Designing a minibinder against a Tissierellales histidine kinase

The target is a histidine kinase from Tissierellales, possibly a single domain of it: MTELIKTDKENTDIHLKRLYLELDRLKNFTEVLLKLSKVNSNTIDYKYEKLSVKEIIEDIVNSLNRDRNVKVEYIGEDFIVLGDEVWLYEGFLNIIKNSLEHTLDKIKIEFISNPIYREIRIKDNGKGLEEEVLKRIFDRFYRGNTSMPGYGIGLNLSKSIIENHNGDINAYNDNGLIFQIKFYNVT

The starting binder, our first template, is: HRSRRSRRRAELQEALLQFQADLDEMRERAAAIEEELESVDGSSKKLRRVFKELKALRKDFDELEKGFLSLVDENLDLLFDAADDQ

Co-folded model of the target and the binder:
Amino acid sequence: MTELIKTDKENTDIHLKRLYLELDRLKNFTEVLLKLSKVNSNTIDYKYEKLSVKEIIEDIVNSLNRDRNVKVEYIGEDFIVLGDEVWLYEGFLNIIKNSLEHTLDKIKIEFISNPIYREIRIKDNGKGLEEEVLKRIFDRFYRGNTSMPGYGIGLNLSKSIIENHNGDINAYNDNGLIFQIKFYNVT
Amino acid sequence: HRSRRSRRRAELQEALLQFQADLDEMRERAAAIEEELESVDGSSKKLRRVFKELKALRKDFDELEKGFLSLVDENLDLLFDAADDQ
């Protein structure tokens, strides 16, 4: 193979690999938009059942942390919520993915119960977020509020799912980022 | 009114599913191009053919992406706004 042909082959491979990345990004974005369309239409017939939140979260962590070296610590007693297992898995998936992407090397997941609500705190030990980012972390198209779709719609989907399960989600800094999820009327 | 919004939403969801199918097809075309590229052993004619196939795929992707983004922009209400009561 001549040096010219080797160079042209390498350039072609680089362009091909870039196209793979663009295809995968657009496909993932389309999948999230489909889910958002369904969730926001109120057309989902949720299959509410008694679910262990810890089991759902552990399944997600085991799936996403396979290729990473993040230490995950679980604190507190598990509890039961009423919810659709498939949709709650999707709701927590985007949250835990965000925590794994932003943490330094550790995530702490705390389960808190009282007579009013069941709460999950997912804390990373990363740098946290700027206050302007925190205000908009659950908004659609966080980076491009008037332009083409980007990333950051996964947390919007998570918020919609949790709200459809009689809950809420917030985020704040505390030596890292905390996601705080509450489910009401779970007794 | 509600029937119209339900119809628009079904059409949007069908279009999004079609975009997913189109992206899967393009990924298959990319895999075929990758296989051909790996078999290039010194033939500048074969390499030029592979490059032309990649350029055609890039063009088709760019056109699909433009159509997708126009669809999203035209349907922001259906994608992000909660359903309204009648």

Every structure and binding effect here comes from computation rather than measurement.

Binder Q20 rests against target T30, while binder E34 touches target L16 and Y20 and hydrogen-bonds to the latter. Does Q20->M + E34->Q raise, lower or preserve binding?

Prediction: It preserves it. M20 adds target E31 to its contacts, but Q34 lets go of target Y20. Gain and loss may cancel, and the template stays.

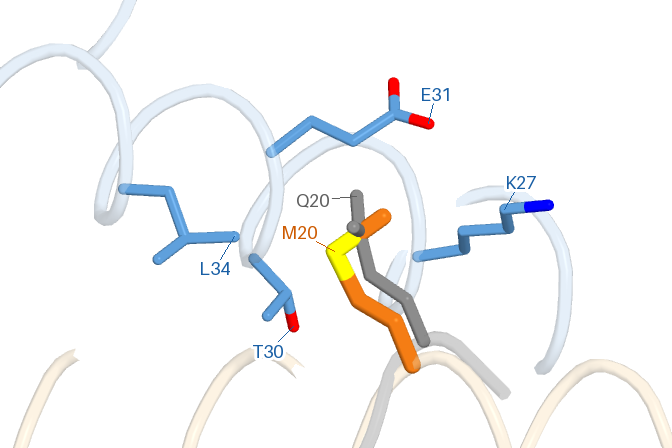
Q20->M beside target T30 and E31, with the old side chain gray, the new one orange and target residues blue. Dashes in these pictures mark polar contacts in a single prediction; the description keeps to bonds found in a majority of the models.

Binder D41 sits in a loop with no lasting partner, and L47, in the second helix, meets target I5, D8 and K9. Should we expect D41->S + L47->F to boost binding?

Prediction: No, expect no change. S41 stays unengaged, and F47 trades target I5 for T12. The ring seems to shift the contact without improving it.

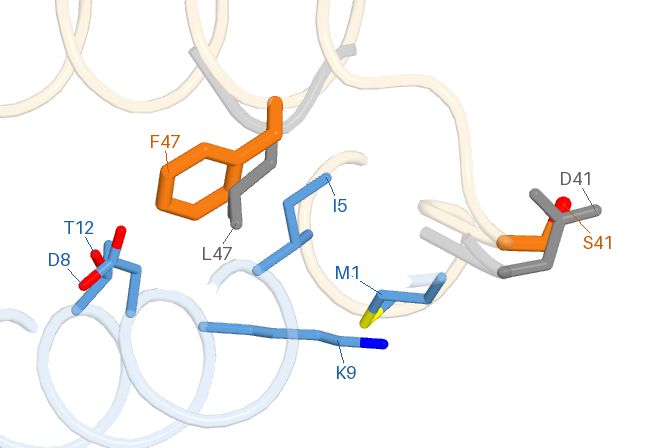
L47->F and D41->S with target I5, D8, K9 and T12.

In the binder's first helix, A31 makes a backbone hydrogen bond with target Y20; in its second, V72 lies against target L33 and F141. Is binding stronger or weaker with A31->D + V72->E?

Prediction: Far weaker. The candidate cannot be placed reliably on the target, so there are no contacts to interpret. Both replacements put an acid where a small nonpolar residue was, and this pair alone cannot show which is costly.

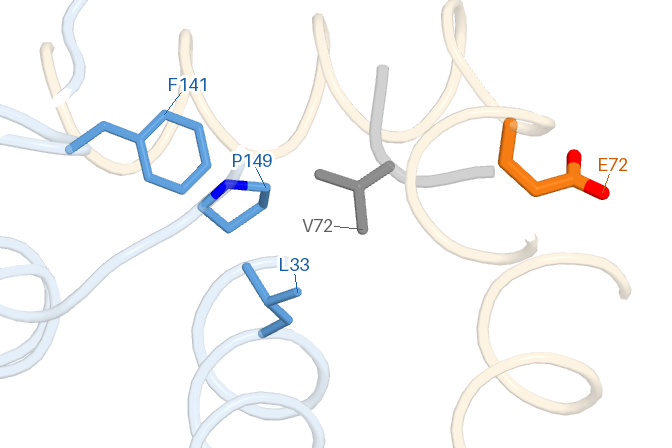
V72->E laid onto the template's pose, near target L33, F141 and P149.

Return to the binder's unengaged D41 and to L47, which touches target I5, D8 and K9. Does the binder hold the target better with D41->A + L47->K?

Prediction: No, about the same. Neither new residue finds a steady partner, and binder V40 loses target K9. That this is tolerated suggests position 47 contributes little.

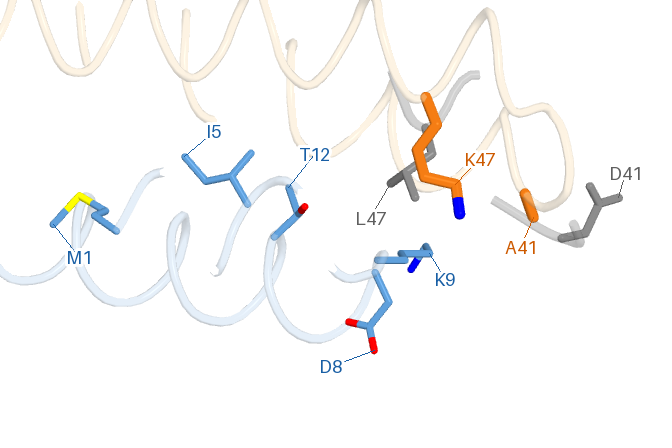
L47->K and D41->A with target I5, D8, K9 and T12.

Binder A31 has its backbone bond to target Y20, and binder L54 nestles among target T12, H15 and L16. Will A31->V + L54->I raise, lower or preserve binding?

Prediction: It preserves it. V31 keeps the bond and also leans on target Y20, while I54 retains only target L16. Extra packing at one site may offset less at the other.

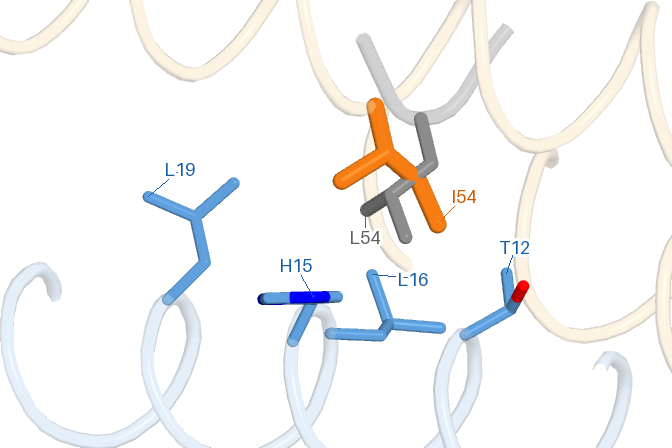
L54->I among target T12, H15, L16 and L19.

The binder's loop residue V40 touches target K9 and makes a backbone hydrogen bond with it. Binder F80, late in the second helix, meets target L36, R140 and F141. Should we expect a boost from V40->W + F80->H?

Prediction: No, expect no change. W40 spans target I5 and K9 without the bond. H80 keeps only target R140, adding a backbone hydrogen bond. The broad tryptophan may make up for packing lost at position 80.

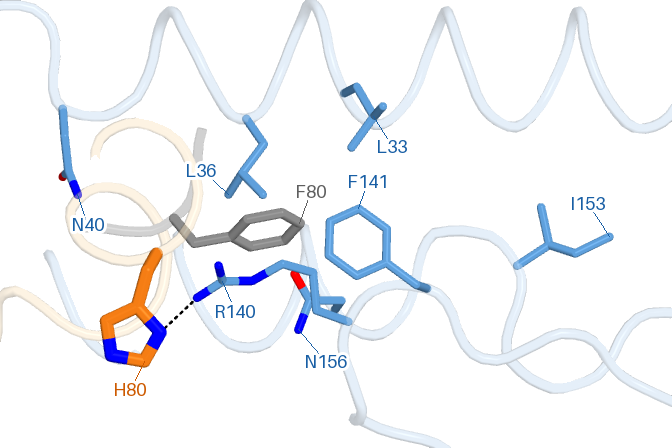
F80->H with target L36, R140 and F141.

Take binder V40 again, on target K9, this time with binder F51, which only grazes target T12. Which word fits binding after V40->W + F51->Y, stronger or weaker?

Prediction: Neither; about equal. W40 again covers target I5 and K9, and Y51 settles against target T12. More aromatic contact at this end apparently buys little, so the starting binder remains the template.

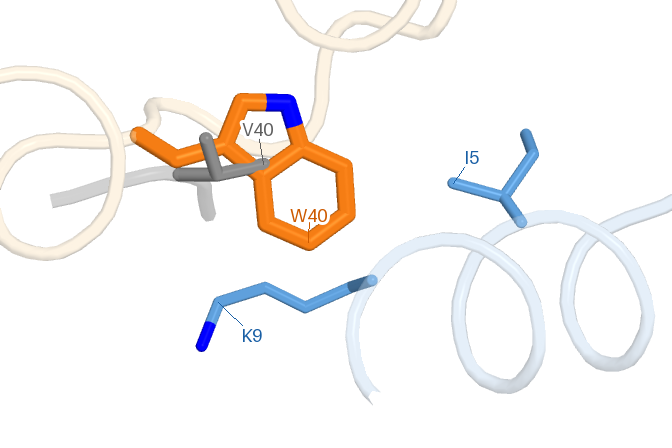
V40->W beside target I5 and K9.

In the binder's second helix, F61 contacts target L19, E22, L23 and L26, and L69 contacts target M148. Does the candidate with F61->V + L69->N bind better?

Prediction: Yes, better, and it becomes the template. V61 keeps just target L19 and L23, while N69 touches and hydrogen-bonds to target Y142. Binder L76 and F80 leave target F141. A smaller side chain at 61 may let the helices seat more comfortably, or the new polar contact may help; neither replacement is tested alone.

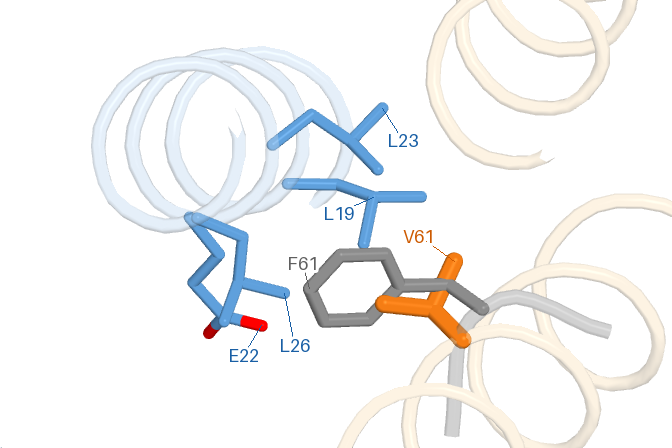
F61->V facing target L19, E22, L23 and L26.

Binder F80 now lies among target L36, R140, I153 and N156, and binder V40 still holds target K9. Does V40->A + F80->D raise, lower or preserve binding?

Prediction: It lowers it. A40 loses its hold, and D80 touches only target F141. Since the earlier tryptophan and histidine were tolerated, the likely cost is lost bulk at either site, or a charge in a partly nonpolar pocket.

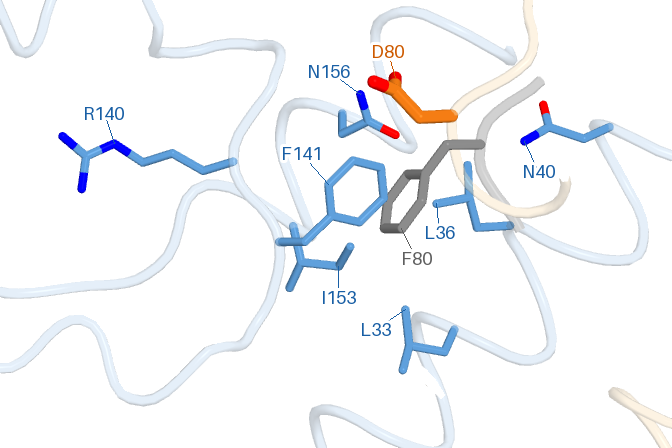
F80->D with target L36, R140, F141, I153 and N156.

Along the binder's first helix, L12 just brushes target S37, and M26 rests on target L23. Should we expect L12->W + M26->G to boost binding?

Prediction: No, expect a decline. W12 hydrogen-bonds to target S37, but G26 hardly reaches target L23, and binder Q13 slips off target L34. Glycine removes packing and tends to destabilize helices, which may outweigh the new bond, though the bulky tryptophan could also contribute.

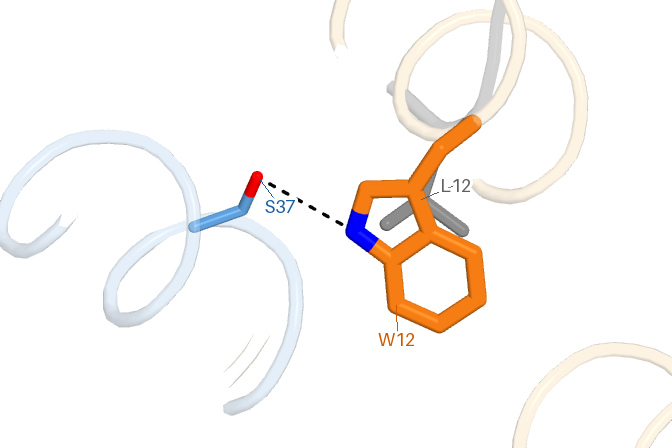
L12->W beside target S37.

Consider two binder loop residues: D41, still without a partner, and A82, in faint contact with target N40. Is binding stronger or weaker with D41->G + A82->Q?

Prediction: Much weaker. No dependable bound arrangement emerges, and the sparse original contacts do not explain why. Serine and alanine were tolerated at 41, so losing the acid is an unlikely cause. Glycine may loosen the loop, or glutamine may fit poorly at 82.

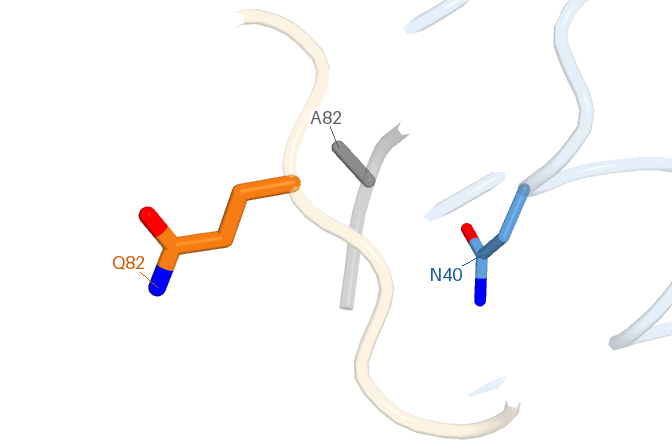
A82->Q laid onto the template's pose, near target N40.

Binder R27 lies against target Y20 and forms a salt bridge with target D24. Binder F68 covers target T30, L33 and Y142. Does the binder do better with R27->E + F68->R?

Prediction: No, worse. E27 touches target L23 and finds a salt bridge with target K27. R68 meets target F29, hydrogen-bonds to target T30 and the backbone of target L26, and pairs with target E90. These bonds may not repay the cost of burying a charge where a nonpolar ring sat, although the charge reversal at 27 could matter too.

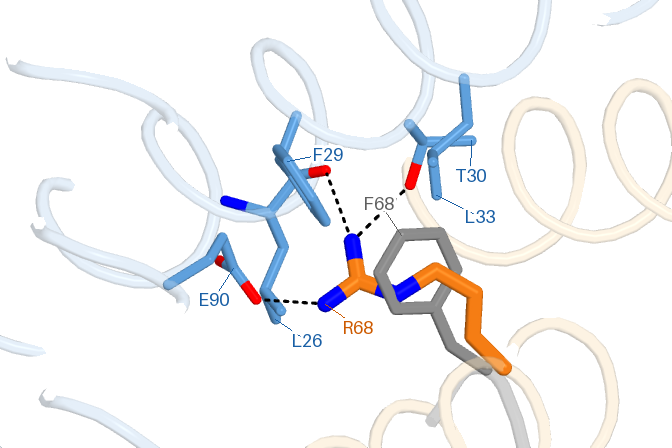
F68->R with target L26, F29, T30, L33 and E90, the old binder laid onto the new pose.

Binder A30 touches target Y20, and binder L76 only skims target R140. Will A30->Q + L76->Q raise, lower or preserve binding?

Prediction: It preserves it, and the template is unchanged. Q30 adds a hydrogen bond to the backbone of target L16, while Q76 stays peripheral. Binder R27 loses its salt bridge and binder A31 its backbone bond, which plausibly cancels the gain.

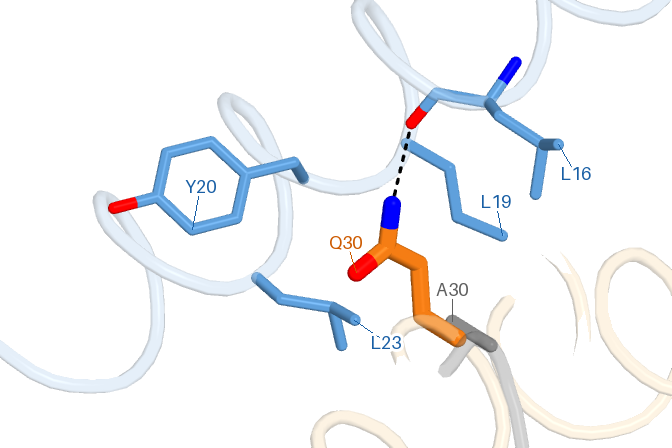
A30->Q among target L16, L19, Y20 and L23.

In the binder's second helix, R58 forms a salt bridge with target E22, and V72 now scarcely reaches target L33 and Y142. Should we expect R58->Q + V72->E to boost binding?

Prediction: Yes, a boost is likely, and this candidate becomes the template. Q58 hydrogen-bonds to target H15 and E22. E72 lies along target F29 and L33 and forms a salt bridge with target R143. Glutamate's length may let it pack while carrying its charge out to a partner, but either replacement could supply the gain. V72->E also appeared in an earlier, far weaker candidate, which suggests that its companion A31->D, or the older template, was the trouble there.

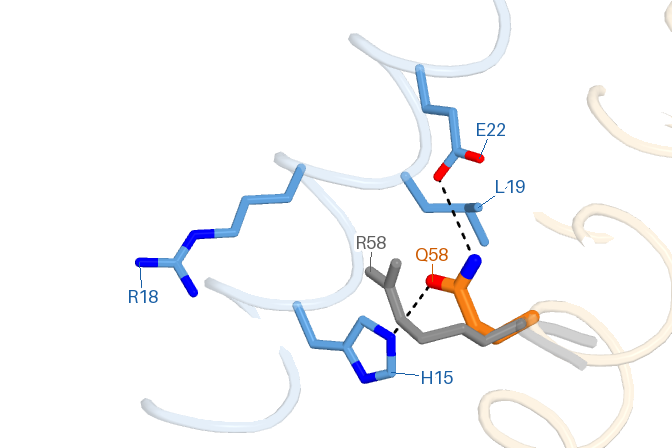
R58->Q with target H15, R18, L19 and E22.

Binder A31 retains its backbone bond to target Y20, and binder F68 now sits on target F29, T30 and L33. Which word fits binding after A31->D + F68->R, stronger or weaker?

Prediction: Weaker, by a wide margin. D31 adds a hydrogen bond to target Y20, but R68 keeps only target F29, and the binder loses backbone bonds to target S37 and N40. Each replacement has already featured in a losing pair, so charge may be unwelcome at both positions, though neither is isolated.

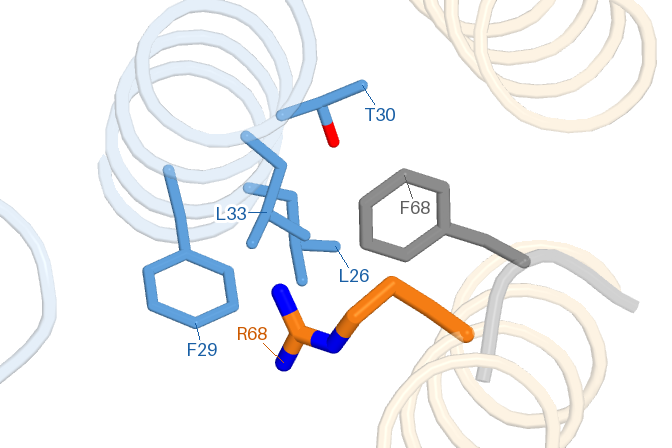
F68->R facing target L26, F29, T30 and L33.

The best design overall, predicted to bind better than the start, carries R58->Q + F61->V + L69->N + V72->E: HRSRRSRRRAELQEALLQFQADLDEMRERAAAIEEELESVDGSSKKLRRVFKELKALQKDVDELEKGFNSLEDENLDLLFDAADDQ

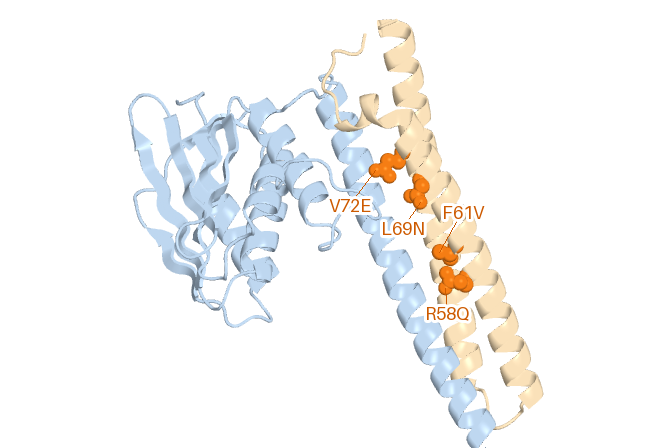
The final complex, with the target pale blue, the binder pale orange and the side chains that differ from the start as orange spheres.

What, then, does this target want? The predictions favor a nonpolar stripe along its helical face. Binder L16, L23, M26, V61 and F68 cover target L19, L23, L26, F29, T30, L33 and L34, while binder F80 reaches target L36, R140 and I153. A small hydrophobic residue suffices at binder position 61, and rings appear worth keeping at 68 and 80.

Around that stripe, the predictions favor polar side chains with matching partners: binder Q58 with target H15 and E22, binder N69 and E72 beside target R143, and the retained salt bridges from binder D24 to target K27 and from binder R27 to target D24. The gains come from pairs of replacements, so the credit is shared.

Extra bulk at binder positions 40, 47 and 51 brings no predicted benefit. With the same caution about pairs, the predictions favor avoiding aspartate at 31 or 80, arginine at 68, and glycine at 26 or 41, even when the candidate gains a hydrogen bond or salt bridge along the way.